# Fitting a minibinder to a helical site on a virion structural protein

An asparagine stood out in this site on the target, a virion structural protein: a polar side chain amid a helical surface rich in alanine, valine and phenylalanine. The binder was a 66-residue minibinder. All structures and changes in binding described here came from computation on predicted interfaces, and none was measured.

Target sequence: MNIEQFVVRARQADNNEPNKTTERKLALEFAAHVNFITTTDYSRTRATEHAEAALRIIVMLGIRLGLTDDDLEHGLYNPATSDGVLVQAGFSSVAAAFDSVVGHQEPLRCWLHAVATFKAVLGIRSIGFDKALTDFLIPA

Starting binder: MGEKLYEIGLLVARYIDESVEKGEKPTLKDFKKKKPKEIKKIVGDDPELKENAEELAELIIKLHLQ

Folding the sequences together gives this model.
């Protein structure tokens, strides 16, 4: 699945959701999956499953923040930060996701940073970003 | 904020590892019982942070048990 298709599917999933999860809840769920990726000694398969979930959740957060499709695509195409320490990348990603929720003045900037640092987490764990791009075939 | 919530996540991960070593099932109630001082050091008296920390800890434990 390419990034443009992923964003279209995310919008469709959001439109079909009858009881939309709050931005706060999405940030907490993102944090839980990132924490799992950064701290749990586990198989690459389980790490990839959590990365897929975390990616869907951060894109849904962007949608709830009112970001445009162009903004979402920009963030998903943007290169990872150069943070080489796994726990620090996880720290930065979670902090930026919550900043996007509570720091309403610059939600795009905070969201972009959360995505870029999340990509760094994936790179350090040797999880391909393209492999984390999955179809929204199963509604939440 | 998110920084302190990530610190809670690290603490929960350590608690989970300790529980696995003992052959015990991790739970939110047991986590709060075994790590009361550590949790207090991170969340202090902030009620919003306390609520978010408990929800995060519960989610992390749930994901571990899946």
């Amino acid at each position: 699945m390419n990034i443009e298709q992923f964003v279209v599917r995310a919008r469709q999933a959001d439109n079909n959701e009858p009881n939309k999860t709050t931005e706060r809840k999405l940030a907490l769920e993102f944090a839980a999956h990132v924490n799992f990726i950064t701290t749990t000694d586990y198989s690459r398969t389980r790490a990839t499953e959590h990365a897929e979930a975390a990616l869907r959740i951060i894109v849904m957060l962007g949608i709830r923040l009112g970001l445009t499709d162009d903004d979402l695509e920009h963030g998903l195409y943007n290169p990872a930060t150069s943070d080489g320490v796994l726990v620090q990348a996880g720290f930065s990603s979670v902090a930026a996701a919550f900043d996007s929720v509570v720091g309403h003045q610059e939600p795009l900037r905070c969201w972009l940073h959360a995505v870029a640092t999340f990509k760094a987490v994936l790179g350090i764990r040797s999880i391909g970003f393209d492999k984390a791009l999955t179809d929204f075939l199963i509604p939440a | 904020m998110g920084e302190k919530l990530y610190e809670i996540g690290l603490l929960v991960a350590r608690y989970i590892d300790e529980s696995v070593e003992k052959g015990e099932k991790p739970t939110l109630k047991d986590f709060k019982k075994k790590k009361p001082k550590e949790i207090k050091k991170i969340v202090g008296d902030d009620p919003e942070l306390k609520e978010n920390a408990e929800e995060l800890a519960e989610l992390i434990i749930k994901l571990h048990l899946q």

That asparagine was the target's N35. Binder helix 1 lay against it and against target F91, V94 and F98, while helix 4 ran from target R24 past L28 and A32 to H50. Each candidate carried substitutions in the reference, meaning the best binder up to that point.

## The contact faces of helices 1 and 4

With L to F at position 56, the binder's affinity was predicted to fall sharply. The leucine had rested on target A31 and A32. The ring kept those contacts and added L28, while binder E51 lost its salt bridge to target R24. The extra bulk may have shifted how helix 4 sat in this design.

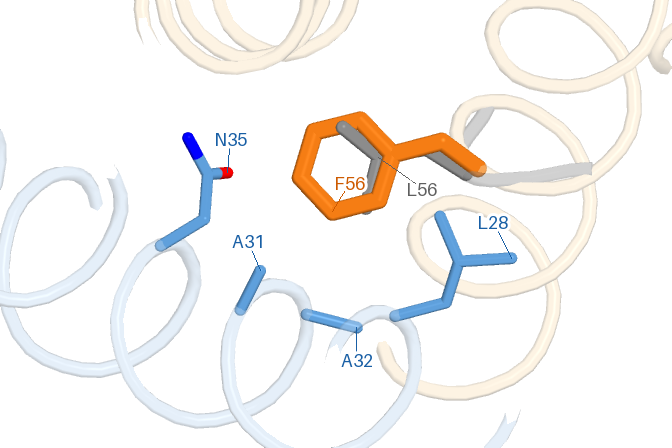
L to F at position 56, with the old side chain gray, the new one orange and target L28, A31, A32 and N35 blue. Dashes in these pictures mark polar contacts in a single prediction; the description keeps to bonds found in a majority of the models.

Against the reference, L to K at position 5 was predicted to make a far poorer binder. The leucine had covered target F98, whereas the lysine could not be placed reliably. A charged group was probably a poor replacement on that nonpolar surface.

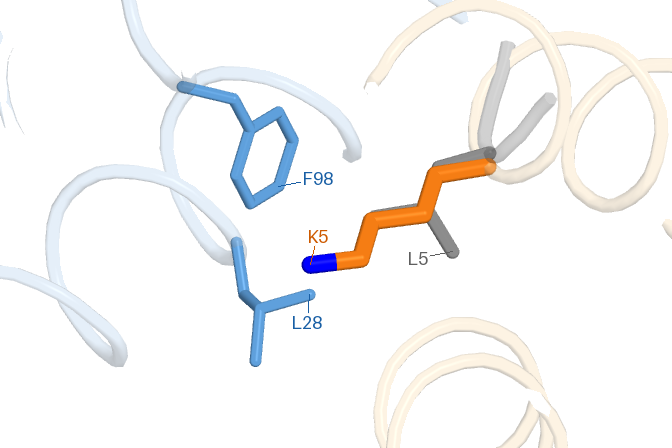
L to K at position 5, with target L28 and F98.

When A to N at position 13 was modeled, the complex was stabilized, and this candidate became the reference. Alanine had simply touched target T39, but asparagine formed a hydrogen bond with target N35. Amides can both donate and accept hydrogen bonds, which plausibly made them good partners. Elsewhere, binder Y6 gained target V87 and binder L63 gained target F36, although the E51 salt bridge disappeared.

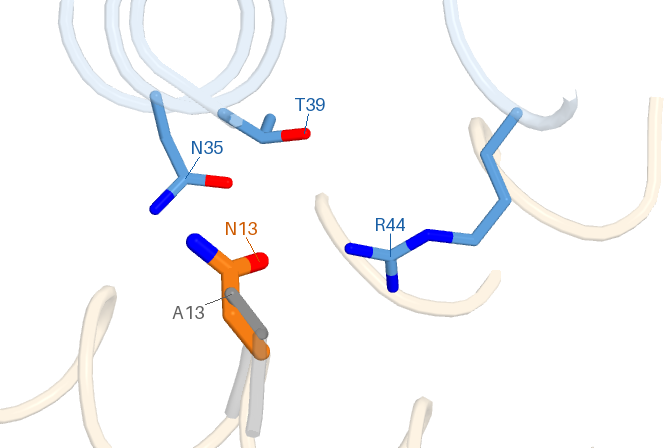
A to N at position 13, with target N35, T39 and R44.

Swapping in M to F at position 1 and L to F at position 59 gave a much weaker predicted binder. M1 had only grazed target F98, and F1 settled on V102. F59 added target A32 to the leucine's L28 and E29, while binder Y6 lost target V87. Neither ring could be blamed individually.

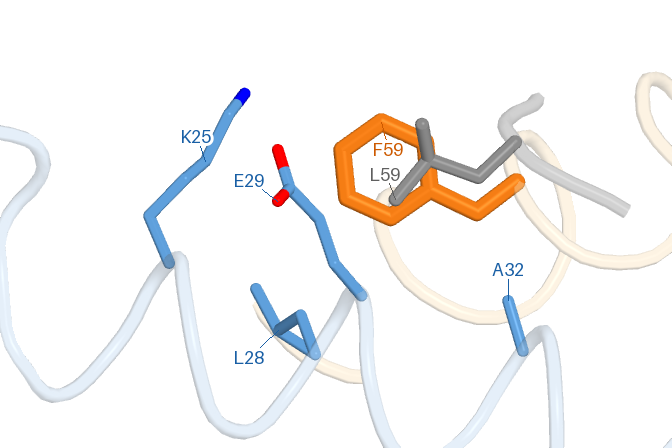
L to F at position 59, with target K25, L28, E29 and A32.

Predicted binding under L to Y at position 56 was impaired. Tyrosine kept target A31 and A32, reached L28 and hydrogen-bonded to the A31 backbone. However, binder G9 lost its backbone hydrogen bond to target N35, and binder L63 left target F36. Accommodating a ring here again seemed to disturb other parts of the interface.

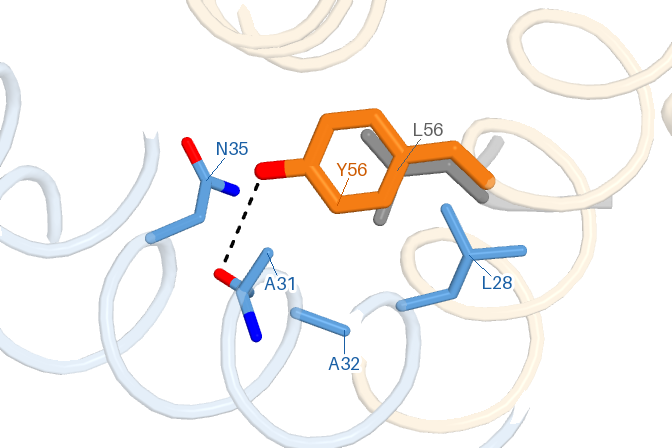
L to Y at position 56, with target L28, A31, A32 and N35.

## Helix 1 opposite target V94

With Y to V at position 6, affinity was expected to fall. The tyrosine had spread across target V87, G90, F91 and V94, with hydrogen bonds to T38 and the V87 backbone. Valine retained only F91 and V94, and the bond from binder G9 to target N35 also went. It apparently gave up the tyrosine's interactions without gaining anything in return.

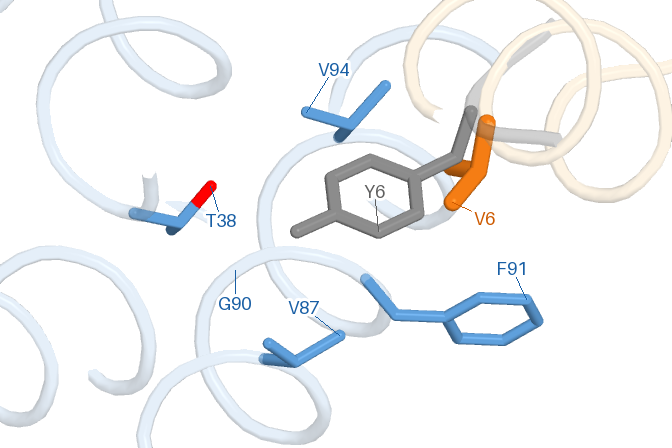
Y to V at position 6, with target T38, V87, G90, F91 and V94.

Compared with the reference, G to L at position 9 left a poorer binder in the prediction. Glycine's backbone hydrogen bond to target N35 gave way to side-chain contact with N35 and V94. Binder Y6, I60 and L63 lost touch with target G90, N35 and F36, respectively, suggesting that the leucine acted as a wedge.

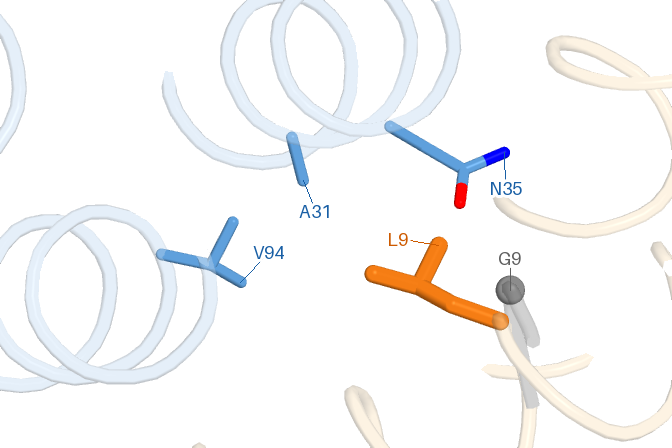
G to L at position 9, with target A31, N35 and V94.

## The charged edges

Modeling E to L at position 55 destabilized the complex. Glutamate had both leaned on target L28 and formed a salt bridge with R24. Leucine could supply only the nonpolar contact, so the missing charge was a likely cause. Binder Y6 and L63 also slipped off target V87 and F36.

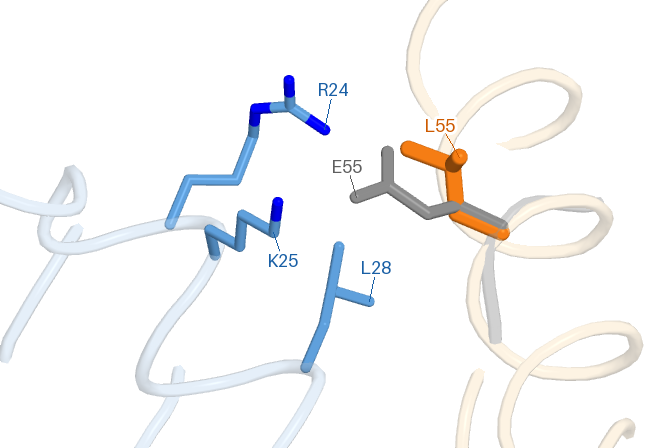
E to L at position 55, with target R24, K25 and L28.

After M to E at position 1 and D to E at position 17 were swapped in, the binder was predicted to be weaker. Position 1 went from brushing target F98 to brushing V102. D17 had sat near the like-charged target D41, while E17 found no lasting partner. Any relief from repulsion seemed insufficient, and the contacts with target V87 and F36 were lost again.

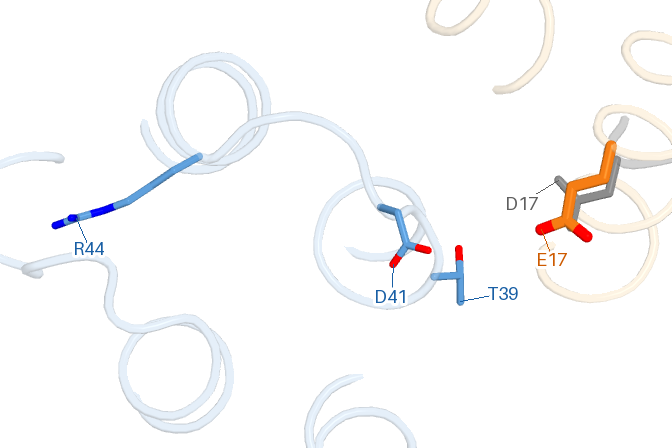
D to E at position 17, with target T39, D41 and R44.

## Around target F91 and F98

Computed binding under Y to A at position 6 was improved, and the substitution was carried forward. Alanine surrendered the tyrosine's hydrogen bonds and its reach to target V87 and G90, but kept F91 and V94 and added A95. Binder M1 now met target V102, binder E7 met target F91, and the binder's G2 backbone hydrogen-bonded to target D99. A very small side chain may have let helix 1 settle closer in a way valine could not. Binder L63 lost target F36 here too, so that loss alone did not decide an outcome.

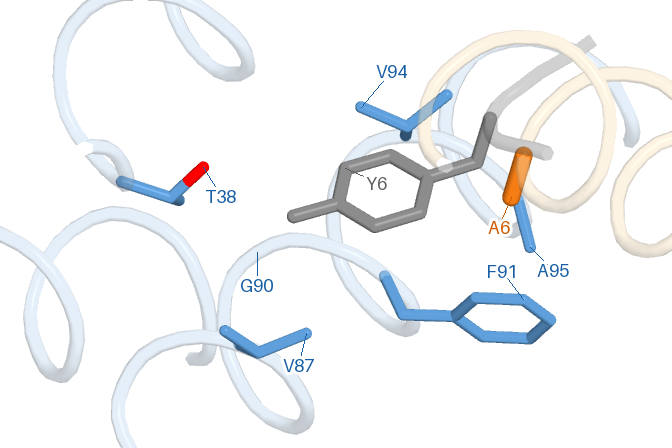
Y to A at position 6, with target T38, V87, G90, F91, V94 and A95.

With both L to F at position 56 and H to R at position 64, affinity was predicted to rise, and the pair joined the reference. L56 by now touched target F98 as well as A31 and A32, and the ring extended this to L28 and V94. R64 hydrogen-bonded to target Y42 as histidine had, and also lay against F36 and Y42, a common arrangement for arginine beside aromatic rings.

The same phenylalanine had fared badly in the starting binder. A reseated helix 1 may have made room for it, or the arginine may have outweighed its cost; no candidate separated those explanations.

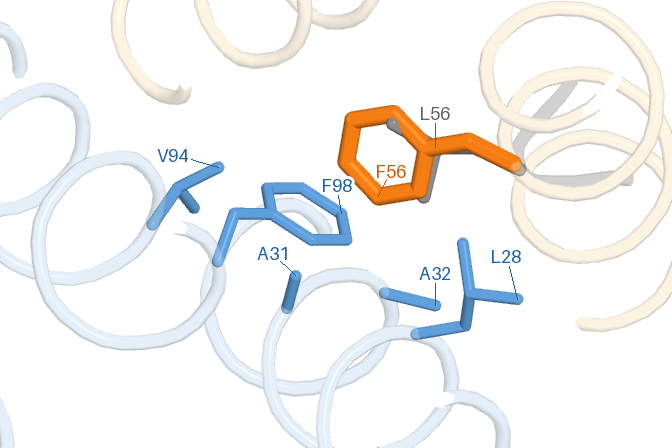
L to F at position 56, with target L28, A31, A32, V94 and F98.

Against that reference, E to L at position 3 with A to K at position 6 was predicted to give a far poorer binder. E3 had rested on target F91, but L3 only skimmed A95. K6 kept target F91 and lost V94. Binder E7 also left F91, and binder F56 left target V94 and F98. A long, charged residue prying the surfaces apart would fit, though position 3 may have contributed.

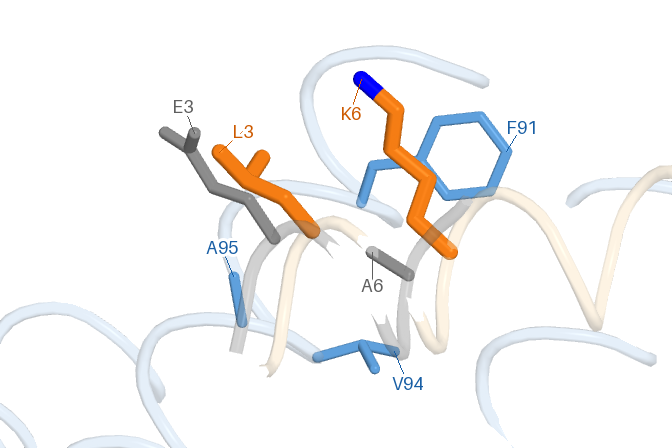
A to K at position 6 and E to L at position 3, with target F91, V94 and A95.

When G to V at position 2 was modeled, the complex was strongly destabilized. Valine touched target F91, V94, A95 and F98, and binder N13 gained a hydrogen bond to target T39. Yet the backbone bond to target D99 vanished, binder A6 and F56 lost target V94, and binder E7 lost F91. The added side chain probably blocked the close approach that glycine allowed.

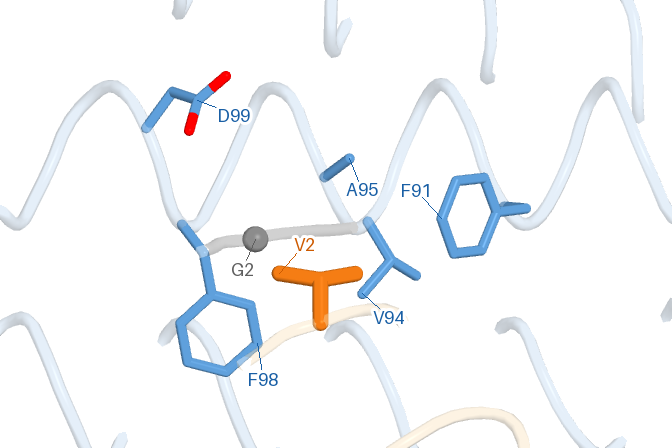
G to V at position 2, with target F91, V94, A95, F98 and D99.

## Target N35 and the surrounding surface

Swapping in N to H at position 13 produced a much weaker binder in the model. Histidine still hydrogen-bonded to target N35, added a bond to T39, and pressed against N35, F36 and T39. Binder F56 lost target V94, but the contacts did not readily explain so large a drop.

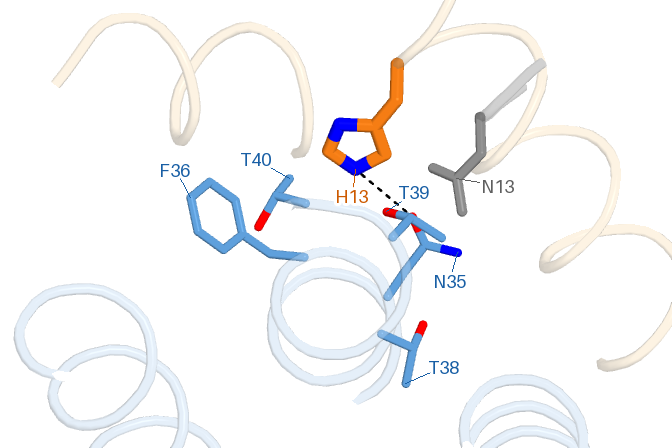
N to H at position 13, with target N35, F36, T38, T39 and T40.

Predicted binding was impaired by A to V at position 6. Valine added target A95 to alanine's F91 and V94, while binder L5 gained target L28 and binder N52 gained packing against target R24 and F98. Meanwhile, binder E3 and E7 came off target F91, and binder F56 came off V94. Even this modest branch seemed to shift the binder into a less favorable position.

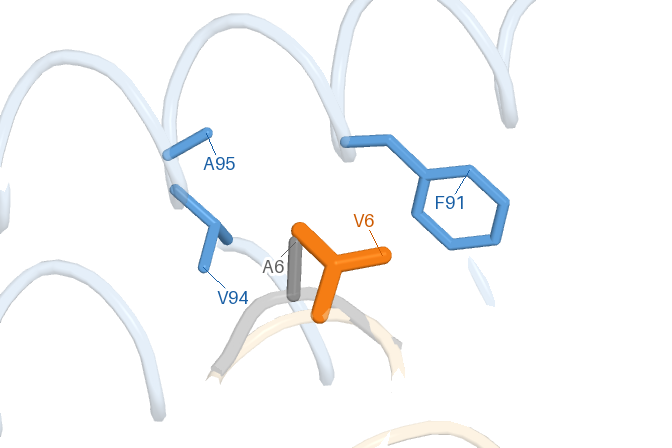
A to V at position 6, with target F91, V94 and A95.

With F to E at position 56, affinity was expected to drop. The ring had spanned target L28, A31, A32, V94 and F98, of which glutamate kept only F98. Binder E51 regained its salt bridge to target R24, but that apparently could not offset putting a charge in a nonpolar patch.

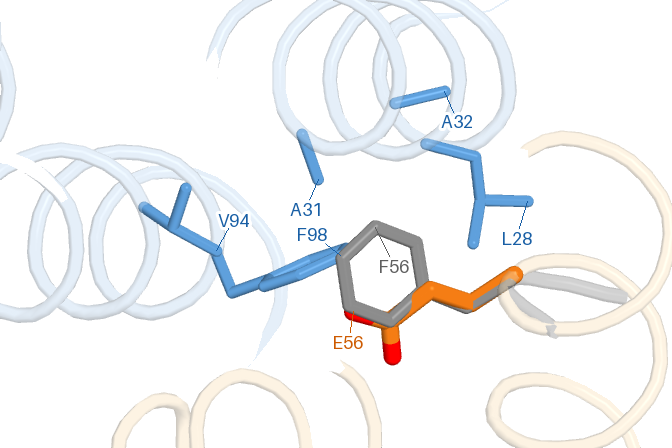
F to E at position 56, with target L28, A31, A32, V94 and F98.

Relative to the reference, N to L at position 13 made a far poorer predicted binder. Leucine is close to asparagine in size, but its side chain could not hydrogen-bond to target N35, and its placement was uncertain. This suggested that size alone was not enough here.

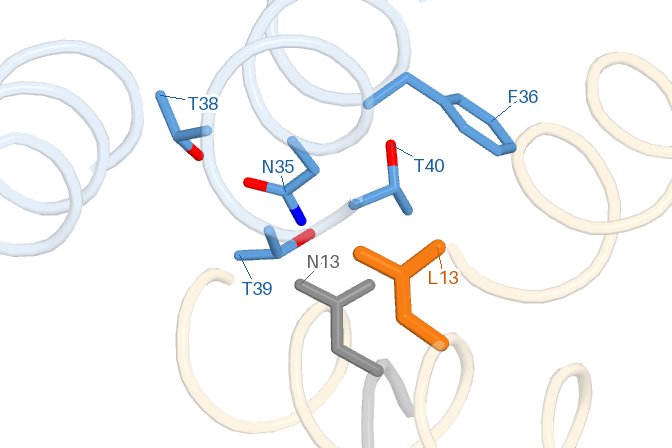
N to L at position 13, with target N35, F36, T38, T39 and T40.

The modeled complex was greatly destabilized by N to Q at position 13. Glutamine carried the same amide one carbon farther out, where it touched and hydrogen-bonded to target T39 instead of N35. Together with the alanine, histidine and leucine results, this implied a need for a compact polar group with the reach to meet N35.

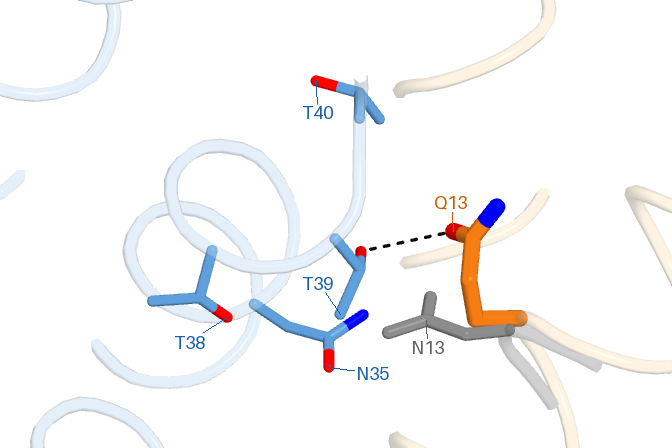
N to Q at position 13, with target N35, T38, T39 and T40.

Swapping in E to R at position 48 left predicted binding about the same, and the reference was kept. Neither side chain held a persistent contact with the target, which probably explained why even a charge reversal mattered so little.

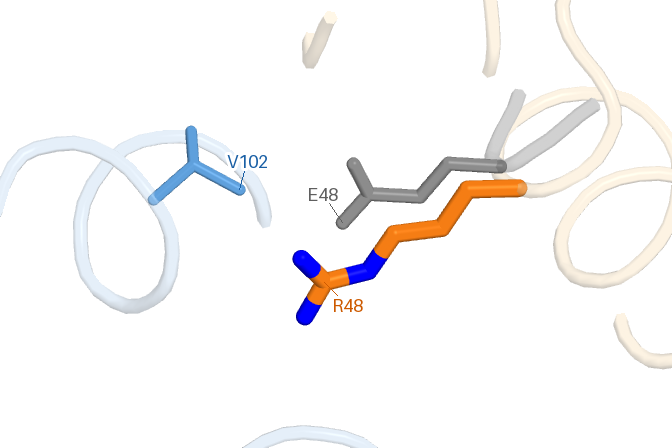
E to R at position 48, with target V102.

## The interface as a whole

The best design combined A to N at position 13, Y to A at position 6, L to F at position 56 and H to R at position 64. It was predicted to bind far better than the starting binder, and its interface was modeled with confidence.

Final binder: MGEKLAEIGLLVNRYIDESVEKGEKPTLKDFKKKKPKEIKKIVGDDPELKENAEEFAELIIKLRLQ

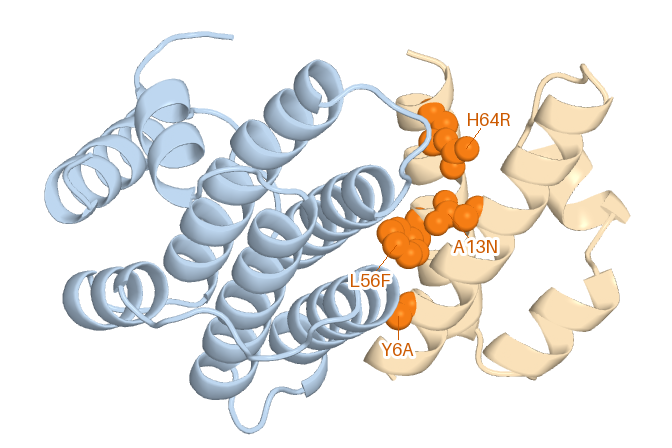
The whole final complex, with the target pale blue, the binder pale orange and side chains that differ from the start as orange spheres.

On binder helix 1, the predictions favored very small residues facing the target: glycine at positions 2 and 9, and alanine at position 6 against target F91 and V94. They also favored leucine at position 5 over target F98, and asparagine at position 13 to hydrogen-bond with target N35.

On helix 4, they favored a nonpolar residue at position 56 over target A31 and A32, with phenylalanine succeeding only in a binder that also had A6, N13 and R64. Binder L59, I60 and L63 continued that nonpolar face, although none was varied alone. At the edges, the favored design paired glutamate at position 55 with target R24 and K25, and arginine at position 64 with target F36 and Y42.

The predictions argued against charges at binder positions 5 and 56, added bulk at positions 2, 6 and 9, and even close relatives of asparagine at position 13. Larger side chains often touched more of the target while dislodging other binder residues, so the favored ones were generally those that let both helices stay seated together.